The target is a J domain-containing protein from Pentapetalae; the sequence may be only one domain of it.

Target sequence: MLELDKNYEIQDENLERKYKDWQKKLHPDLVHSKSQREREYAAEQSARVIEAYRTLTNPLSRAIYILKLEGIDVNEEETVSDPELLTEIMEIREAVEDAADSKALNEILSPVQEKLIQWSMSFANTFRNQKFDEALNCIRRMTYYDRVNKEIMKKL

Starting binder, a two-helix minibinder: SPRPLTPAEIESLNKIISKMDDLVDKLEARLAELEAEDDEEEAEALLAEIDGLTEELIDGMDEYTEKQIEIMAANAASN

In silico complex, binder last:
């Protein structure tokens, strides 16, 4: 579906061209048709645009997509056996619950996004070196930070 | 190696993402409604709404990409 290279880092010129080429292929021709087949086709194209959006904007979604290309399915519901990470996430969530305003939320958000970036870079390195078990660990950690990132952004 | 994003750069990207996440939520809700809809007139109205939301999402993706390019250019100029 996506024509991005397996290179986890996005090149500005290649990404823009591939994104625009993908848009042309998947821009739905949502003709106001009453046939069931045409309705199914339009819905499928809209769902593909949603998937492309997530891959474009979300490092976790990109990492999962790249591992899927290697035949490795990621279970996002799988927990991590890392008490320090789980404690860190719990403390972040408590701080988010206690935050009084947008300034406090943004102060929590910046370190969370930094961690997400750090683990996405670790994923790229371990994937490049074909250390797929380590790459999976990166994704599992990114999953926790991604969820908290989304929780904070919804309260902003 | 590229520099970390500034707080202002992060905020500008997050605003675009928040808009697109809202569009995705609406789009997914309308797709679920379409799957269950038997009435041709209601299905056609849902398809028109899905088309409009999809176009807004594509426009948002263009906006996000343009902002990333601006940030990359600003990073290069900082050297």
């Amino acid at each position: 579906m996506l024509e991005l290279d397996k290179n986890y880092e996005i090149q500005d010129e290649n990404l823009e061209r591939k994104y625009k080429d993908w848009q042309k292929k998947l821009h739905p021709d949502l003709v106001h048709s009453k046939s069931q087949r045409e309705r199914e086709y339009a819905a499928e194209q809209s769902a593909r645009v949603i998937e492309a959006y997530r891959t474009l904007t979300n490092p976790l979604s990109r990492a999962i997509y790249i591992l899927k290309l290697e035949g490795i399915d990621v279970n996002e519901e799988e927990t991590v056996s890392d008490p320090e990470l789980l404690t860190e996430i719990m403390e972040i969530r408590e701080a988010v619950e206690d935050a009084a305003d947008s300034k406090a939320l943004n102060e929590i958000l910046s370190p969370v996004q930094e961690k997400l970036i750090q683990w996405s870079m670790s994923f790229a390195n371990t994937f490049r070196n074909q250390k797929f078990d380590e790459a999976l660990n990166c994704i599992r950690r990114m999953t926790y930070y991604d969820r908290v990132n989304k929780e904070i952004m919804k309260k902003l | 190696s590229p520099r970390p994003l500034t707080p202002a750069e992060i905020e500008s990207l997050n605003k675009i993402i928040s808009k697109m996440d809202d569009l995705v939520d609406k789009l997914e809700a309308r797709l679920a409604e379409l799957e269950a809809e038997d009435d041709e007139e209601e299905a056609e109205a849902l398809l028109a709404e899905i088309d409009g939301l999809t176009e807004e999402l594509i426009d948002g993706m263009d906006e996000y990409t343009e902002k990333q390019i601006e940030i990359m250019a600003a990073n290069a100029a900082s050297n």

The structures and the effects on binding described here are all computed: they are presumably reasonable guesses from a structure prediction model, not laboratory measurements.

## Variant 1: A43F, I58V and T65P

All three swaps were in the binder's helix 2. Ala43 packed on the target's Arg39, Ile58 packed on Gln23, His27 and Val49, and Thr65 made only slight contact with Tyr19 and Leu56. The variant was a poorer predicted binder than the starting design, which stayed in place. No reliable placement emerged for the new side chains, so the contacts cannot explain the result. Proline often disturbs a helix, which may have contributed, but the three swaps were not separated.

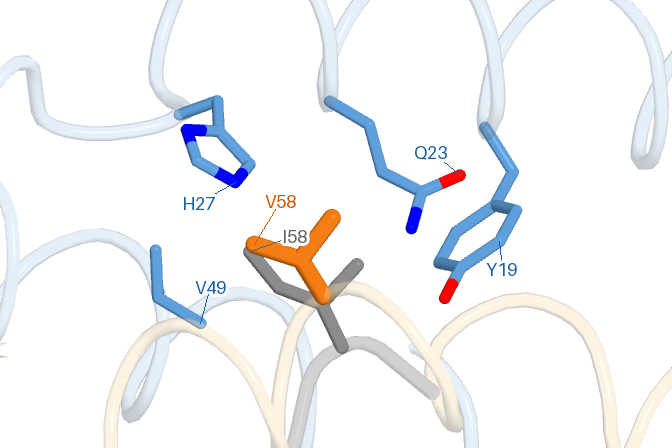
Close-up of I58V, with the variant laid onto the earlier design's pose, the old side chain gray, the new one orange, and the target's Tyr19, Gln23, His27 and Val49 blue. Dashes in these pictures mark polar contacts in a single prediction; only those that persist from model to model count as bonds in the text.

## Variant 2: L31T

Leu31, in helix 1, packed on the target's Ala43 and Ser46. Threonine is smaller and more polar. The swap was predicted to be neutral, and the best design so far was kept. Thr31 still packed on Ala43 but lost Ser46, while the binder shifted. Elsewhere, the backbone of the binder's Glu37 gained an H-bond to Arg39, and its Leu47 packed on Glu38. These gains may have offset the smaller side chain.

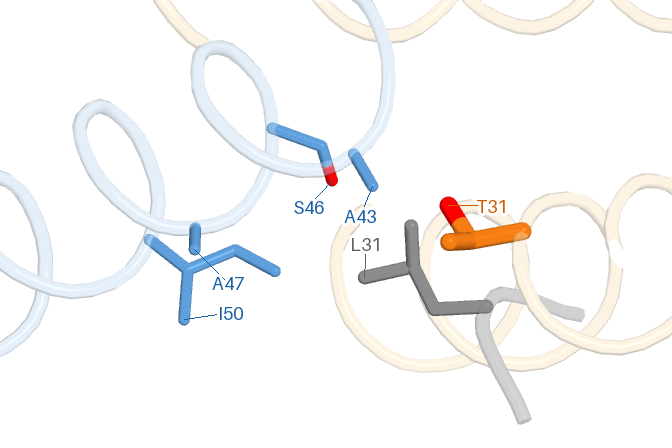
Close-up of L31T with the target's Ala43, Ser46, Ala47 and Ile50.

## Variant 3: D51I

Asp51, in helix 2, sat against the target's Leu30, a charged side chain beside a greasy one. Isoleucine removed the charge. The calculation favored this swap, and it was carried forward. Ile51 packed on Val31 after a shift in the pose, and the binder's Thr54 and Glu55 both reached Trp22, while Ile58 reached Tyr19. The likely reason is that a nonpolar side chain suits this nonpolar patch better than a charged one.

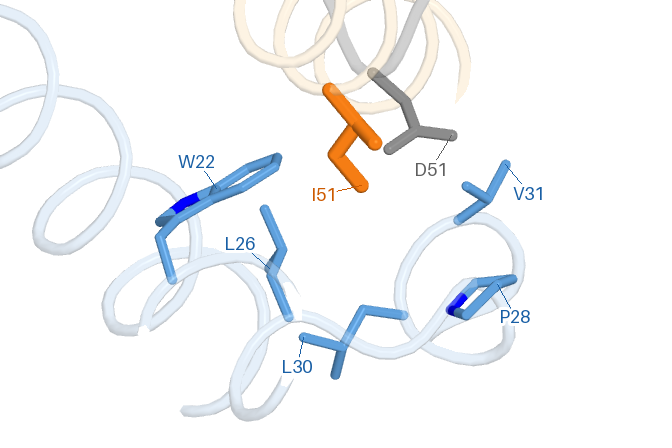
Close-up of D51I with the target's Trp22, Leu26, Pro28, Leu30 and Val31.

## Variant 4: L5V and Q68W

Leu5, in the loop before helix 1, had no lasting contact with the target. Gln68, near the end of helix 2, packed on Glu9. Together the swaps made the binder much more likely to bind, by the model, and both were kept. Val5 now packed on Ile117 and Met121, and its backbone formed an H-bond to Gln118. Trp68 packed on Arg62, Ile117 and Ser120. The large aromatic ring probably helped by covering more surface than glutamine, though the pair was never split. Contacts with Trp22 were lost.

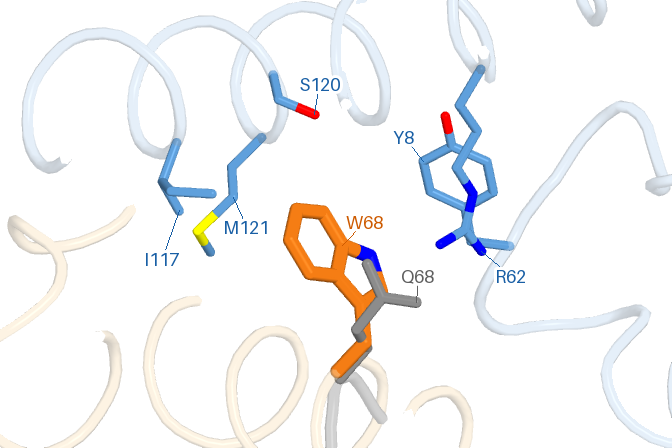
Close-up of Q68W, with the old binder laid onto the new pose, and the target's Tyr8, Arg62, Ile117, Ser120 and Met121.

## Variant 5: D21P, E55R and T65I

Asp21, in helix 1, made an H-bond to the target's Tyr53. In helix 2, Glu55 lightly touched Leu26, and Thr65 lightly touched Asp12, Tyr19 and Leu56. Predicted affinity fell, and the best design so far was unchanged. Ile65 did pack on Leu56, but Arg55 only grazed His27 and Pro21 only grazed Tyr53. The backbone H-bond from the binder's Ile17 to Tyr53 also disappeared. Losing both H-bonds to Tyr53 is a plausible cause, although the swaps were tested together.

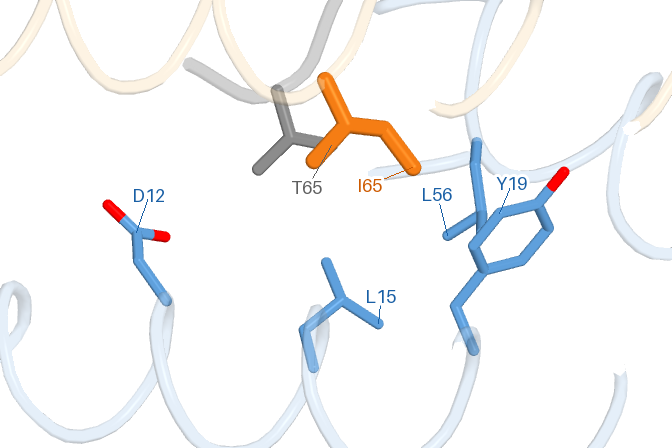
Close-up of T65I with the target's Asp12, Leu15, Tyr19 and Leu56.

## Variant 6: I51D, M72Y and N75A

All three sites were in helix 2. Ile51 packed on the target's Leu26 and Val31, Met72 on Tyr8 and Met121, and Asn75 on Met121. The combination was disfavored by the calculation and was not carried forward. Asp51 had no lasting contact, Tyr72 kept only Met121, and Ala75 scarcely reached it. The pose moved, and Val5 lost its packing on Ile117 and Met121 along with its backbone H-bond to Gln118. Returning a charge to the nonpolar patch around Leu26 and Val31 may have hurt, but this trial could not show which swap mattered.

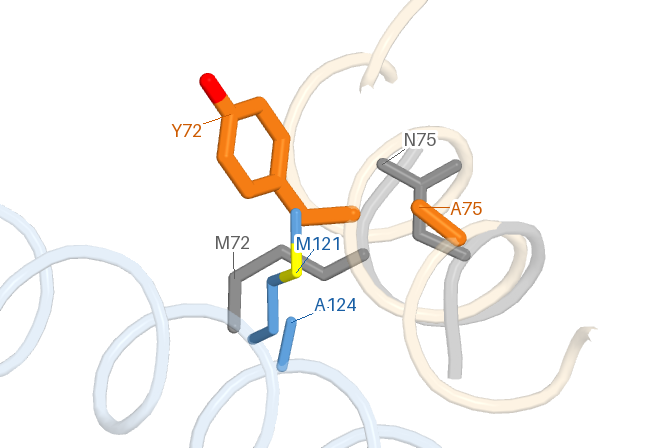
Close-up of M72Y and N75A, with the old binder laid onto the new pose, and the target's Met121 and Ala124.

## Variant 7: P4K and L27F

Pro4, in the first loop, came only slightly near the target's Gln118. Leu27, in helix 1, packed on Ile50. This variant was much less likely to bind, by the model, so the best design so far stood. Neither new side chain could be placed reliably, and the contacts therefore give no explanation. Phenylalanine is bulkier than leucine and may have been hard to fit, but the lysine changed at the same time.

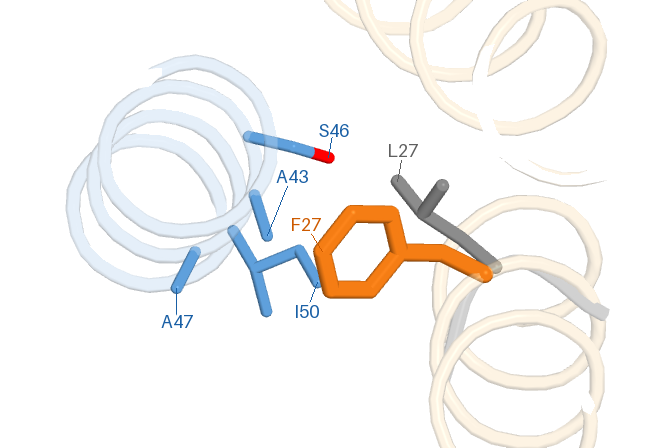
Close-up of L27F, with the variant laid onto the earlier design's pose, and the target's Ala43, Ser46, Ala47 and Ile50.

## Variant 8: M20Q, T54L and Y64L

Met20, in helix 1, packed on the target's Tyr53. In helix 2, Thr54 packed on Leu26, Ser46 and Val49 and made an H-bond to Ser46, while Tyr64 packed on Leu56 and Thr57. The three swaps were predicted to be strongly deleterious together, and none was kept. With no dependable pose for the replacements, the cause stays open. Glutamine for methionine does put a polar group where a nonpolar one had met an aromatic ring, which may be part of it.

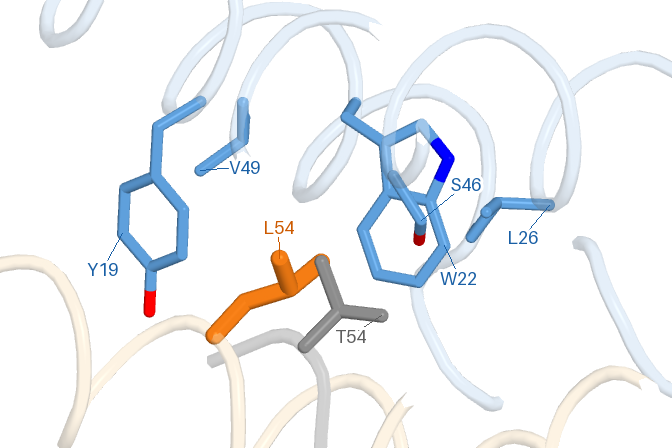
Close-up of T54L with the target's Tyr19, Trp22, Leu26, Ser46 and Val49.

## Variant 9: A43E

Ala43, near the start of helix 2, packed on the target's Arg39. Glutamate offered a negative charge to that positive one. Even so, the variant was a poorer predicted binder, and alanine stayed. Glu43 did form the salt bridge with Arg39, but the pose shifted, and three packing contacts went: Ile51 with Val31, Thr54 with Leu26, and Ile58 with Gln23. The new charge pair probably did not repay that lost packing.

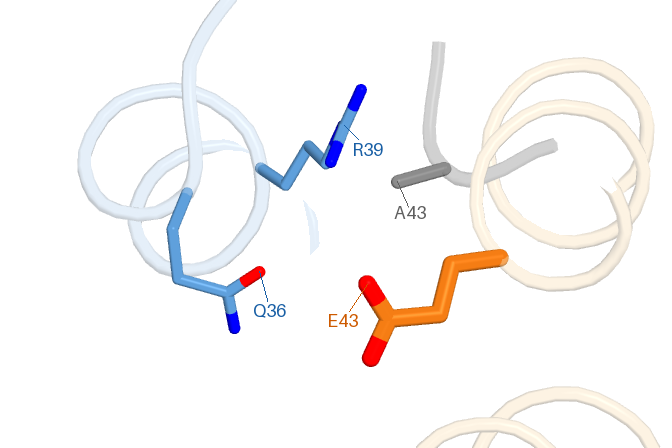
Close-up of A43E with the target's Gln36 and Arg39.

## Variant 10: M72Y

Met72, late in helix 2, packed on the target's Tyr8 and Met121. Here tyrosine was tried there alone. The swap was predicted to be beneficial and became part of the best design so far. Tyr72 packed on Leu4, Met121, Ala124, Asn125 and Arg128, and its side chain made an H-bond to the backbone of Asn125. An aromatic ring with a polar hydroxyl likely suits this mixed surface, since it can pack and form an H-bond at once.

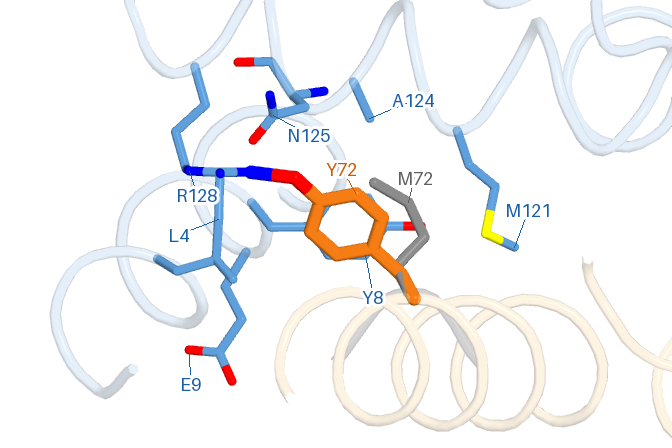
Close-up of M72Y with the target's Leu4, Tyr8, Glu9, Met121, Ala124, Asn125 and Arg128.

## Variant 11: P2L, I10V and T54I

Pro2, in the first loop, lightly touched the target's Met121 and Asn125. Ile10, in helix 1, packed on Glu114. Thr54, in helix 2, made an H-bond to Ser46 and packed on Val49. Predicted affinity rose, and all three swaps were carried forward. Leu2 packed on Met121, Val10 kept Glu114, and Ile54 gave up the H-bond but packed on Trp22 and Val49. Added nonpolar contact probably outweighed the lost H-bond, though the gain belongs to the set. Salt bridges also rearranged: the binder's Asp21 took over Arg54 from Glu28, and Glu40 let go of Arg39.

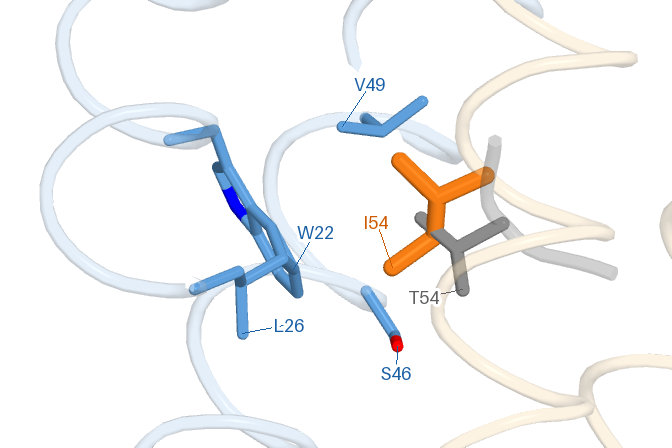
Close-up of T54I with the target's Trp22, Leu26, Ser46 and Val49.

## Variant 12: R3K, L31D and A73G

The backbone of Arg3, in the first loop, made an H-bond to the target's Gln118. Leu31, in helix 1, packed on Ala43 and Ser46, and Ala73, in helix 2, had no lasting contact. The calculation strongly disfavored the variant, which was dropped. Asp31 made an H-bond to Ser46 but lost the packing on Ala43. Lys3 lost its contact, and Val5 lost Glu114, Ile117 and its backbone H-bond to Gln118. A charge in place of leucine beside Ala43 is a likely contributor, but not an isolated one.

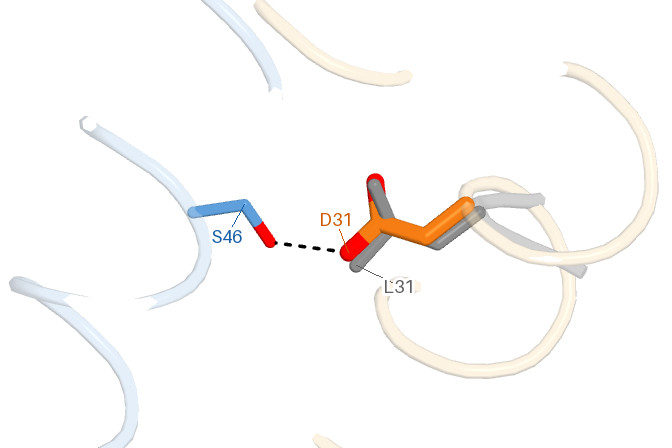
Close-up of L31D, with the old binder laid onto the new pose, and the target's Ser46.

## Variant 13: I17V and A43E

Ile17, in helix 1, packed on the target's Thr57, and its backbone made an H-bond to Tyr53. Ala43 now only lightly touched Lys34 and Arg39. The calculation saw essentially no change, so the best design so far was retained. Val17 kept both contacts. Glu43 made an H-bond to Ser35 and a salt bridge with Arg39, but it also sat near Glu38, which carries the same charge. That repulsion may have cancelled some of the benefit.

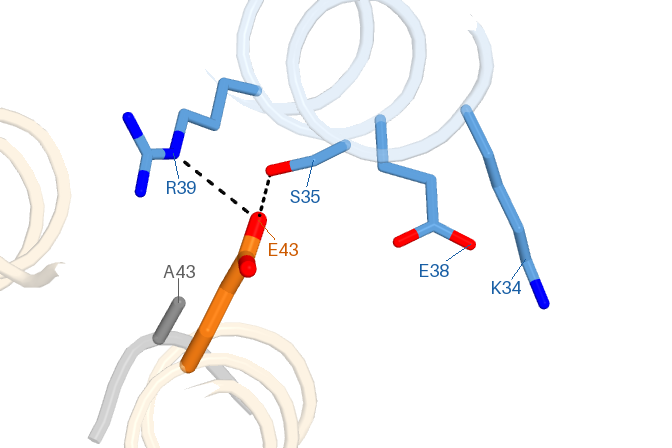
Close-up of A43E with the target's Lys34, Ser35, Glu38 and Arg39.

## Variant 14: L31F

Leu31 packed on the target's Ala43 and Ser46, and phenylalanine was tried there alone. The variant was less likely to bind, by the model, and leucine remained. Phe31 kept both contacts and added Ala42, yet the binder's Leu27 lost its packing on Ser46. The larger ring may have crowded its neighbor, so more contact at one position did not mean a better prediction overall.

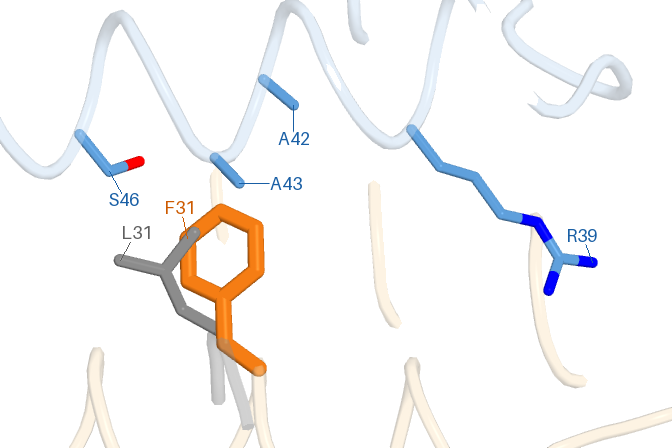
Close-up of L31F with the target's Arg39, Ala42, Ala43 and Ser46.

## Variant 15: P7K, L57I and N75A

Pro7, at the start of helix 1, packed on the target's Glu114. In helix 2, Leu57 packed on Val49, and Asn75 lightly touched Gln118. This was a better predicted binder, and the three swaps were adopted. Ile57 held Val49, Lys7 lightly touched Ser110 and Glu114, and Ala75 had no lasting contact. The binder's Leu47 gained packing on Glu38, while Glu40 lost Lys34. Lysine's positive charge near Glu114 may help, but no salt bridge appeared, and the contacts do not clearly explain the gain.

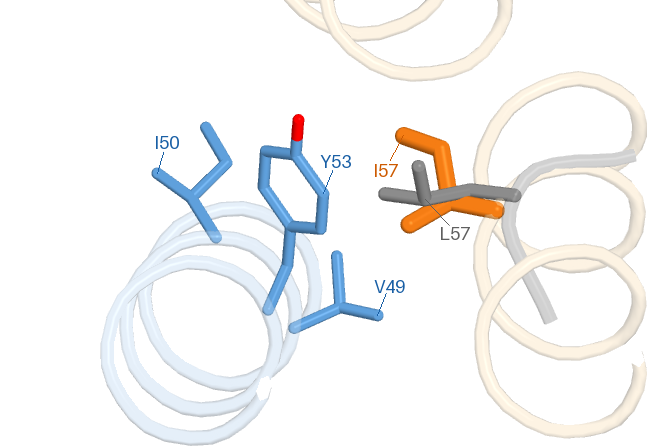
Close-up of L57I with the target's Val49, Ile50 and Tyr53.

## Variant 16: I17T, L31F and E40D

In helix 1, Ile17 packed on the target's Thr57 with its backbone H-bonded to Tyr53, and Leu31 packed on Ala43 and Ser46. Glu40, at the start of helix 2, made an H-bond to Ser35. The set was predicted to be deleterious and was not adopted. Thr17 kept its partners, but Phe31 held only Ala43, and Asp40 had no lasting contact. Aspartate's shorter side chain may no longer have reached Ser35. The binder's Ile54 also lost Ser46.

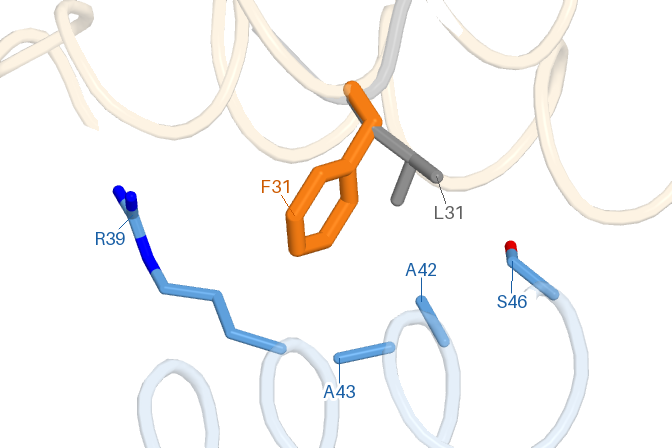
Close-up of L31F with the target's Arg39, Ala42, Ala43 and Ser46.

## The final design

The overall best was the variant carrying P7K, L57I and N75A on top of the earlier kept swaps. It was a far better predicted binder than the starting design.

Final binder: SLRPVTKAEVESLNKIISKMDDLVDKLEARLAELEAEDDEEEAEALLAEIIGLIEEIIDGMDEYTEKWIEIYAAAAASN

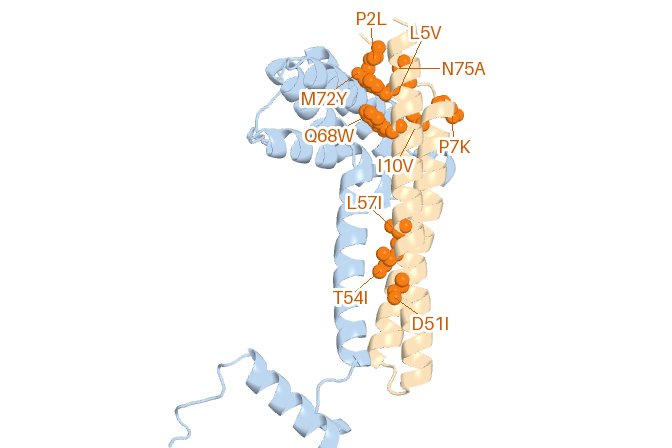
The whole final complex, with the target pale blue, the binder pale orange, and the side chains that differ from the start shown as orange spheres.

## What this target wants from a binder

The predictions favor a nonpolar stripe through the middle of both helices. Met20, Val24, Leu27, Ile54, Ile57 and Met61 of the binder pack there, around the target's Val49, Ile50 and Tyr53. Position 51 favored isoleucine over aspartate; the return to aspartate also scored poorly, though in company with other swaps.

Position 31 favors a side chain of moderate size. Threonine was neutral, phenylalanine was disfavored both alone and in a set, and aspartate appeared only in a strongly disfavored set.

At the far end, the predictions favor aromatic residues: Tyr72, supported on its own, and Trp68, supported together with L5V. They meet the surface around Met121, Ala124 and Asn125. The first loop adds backbone H-bonds to Gln118 from Arg3 and Val5, and losing these accompanied poorer predictions.

Near Arg39, a negative charge is not a sure gain: A43E formed its salt bridge in both trials, yet was disfavored alone and neutral beside I17V. The H-bonds to Tyr53 from Asp21 and the backbone of Ile17 seem worth keeping. The predictions advise against charges in the nonpolar patches, proline within the helices, and extra bulk where leucine already fits, with less certainty wherever swaps were tested only together.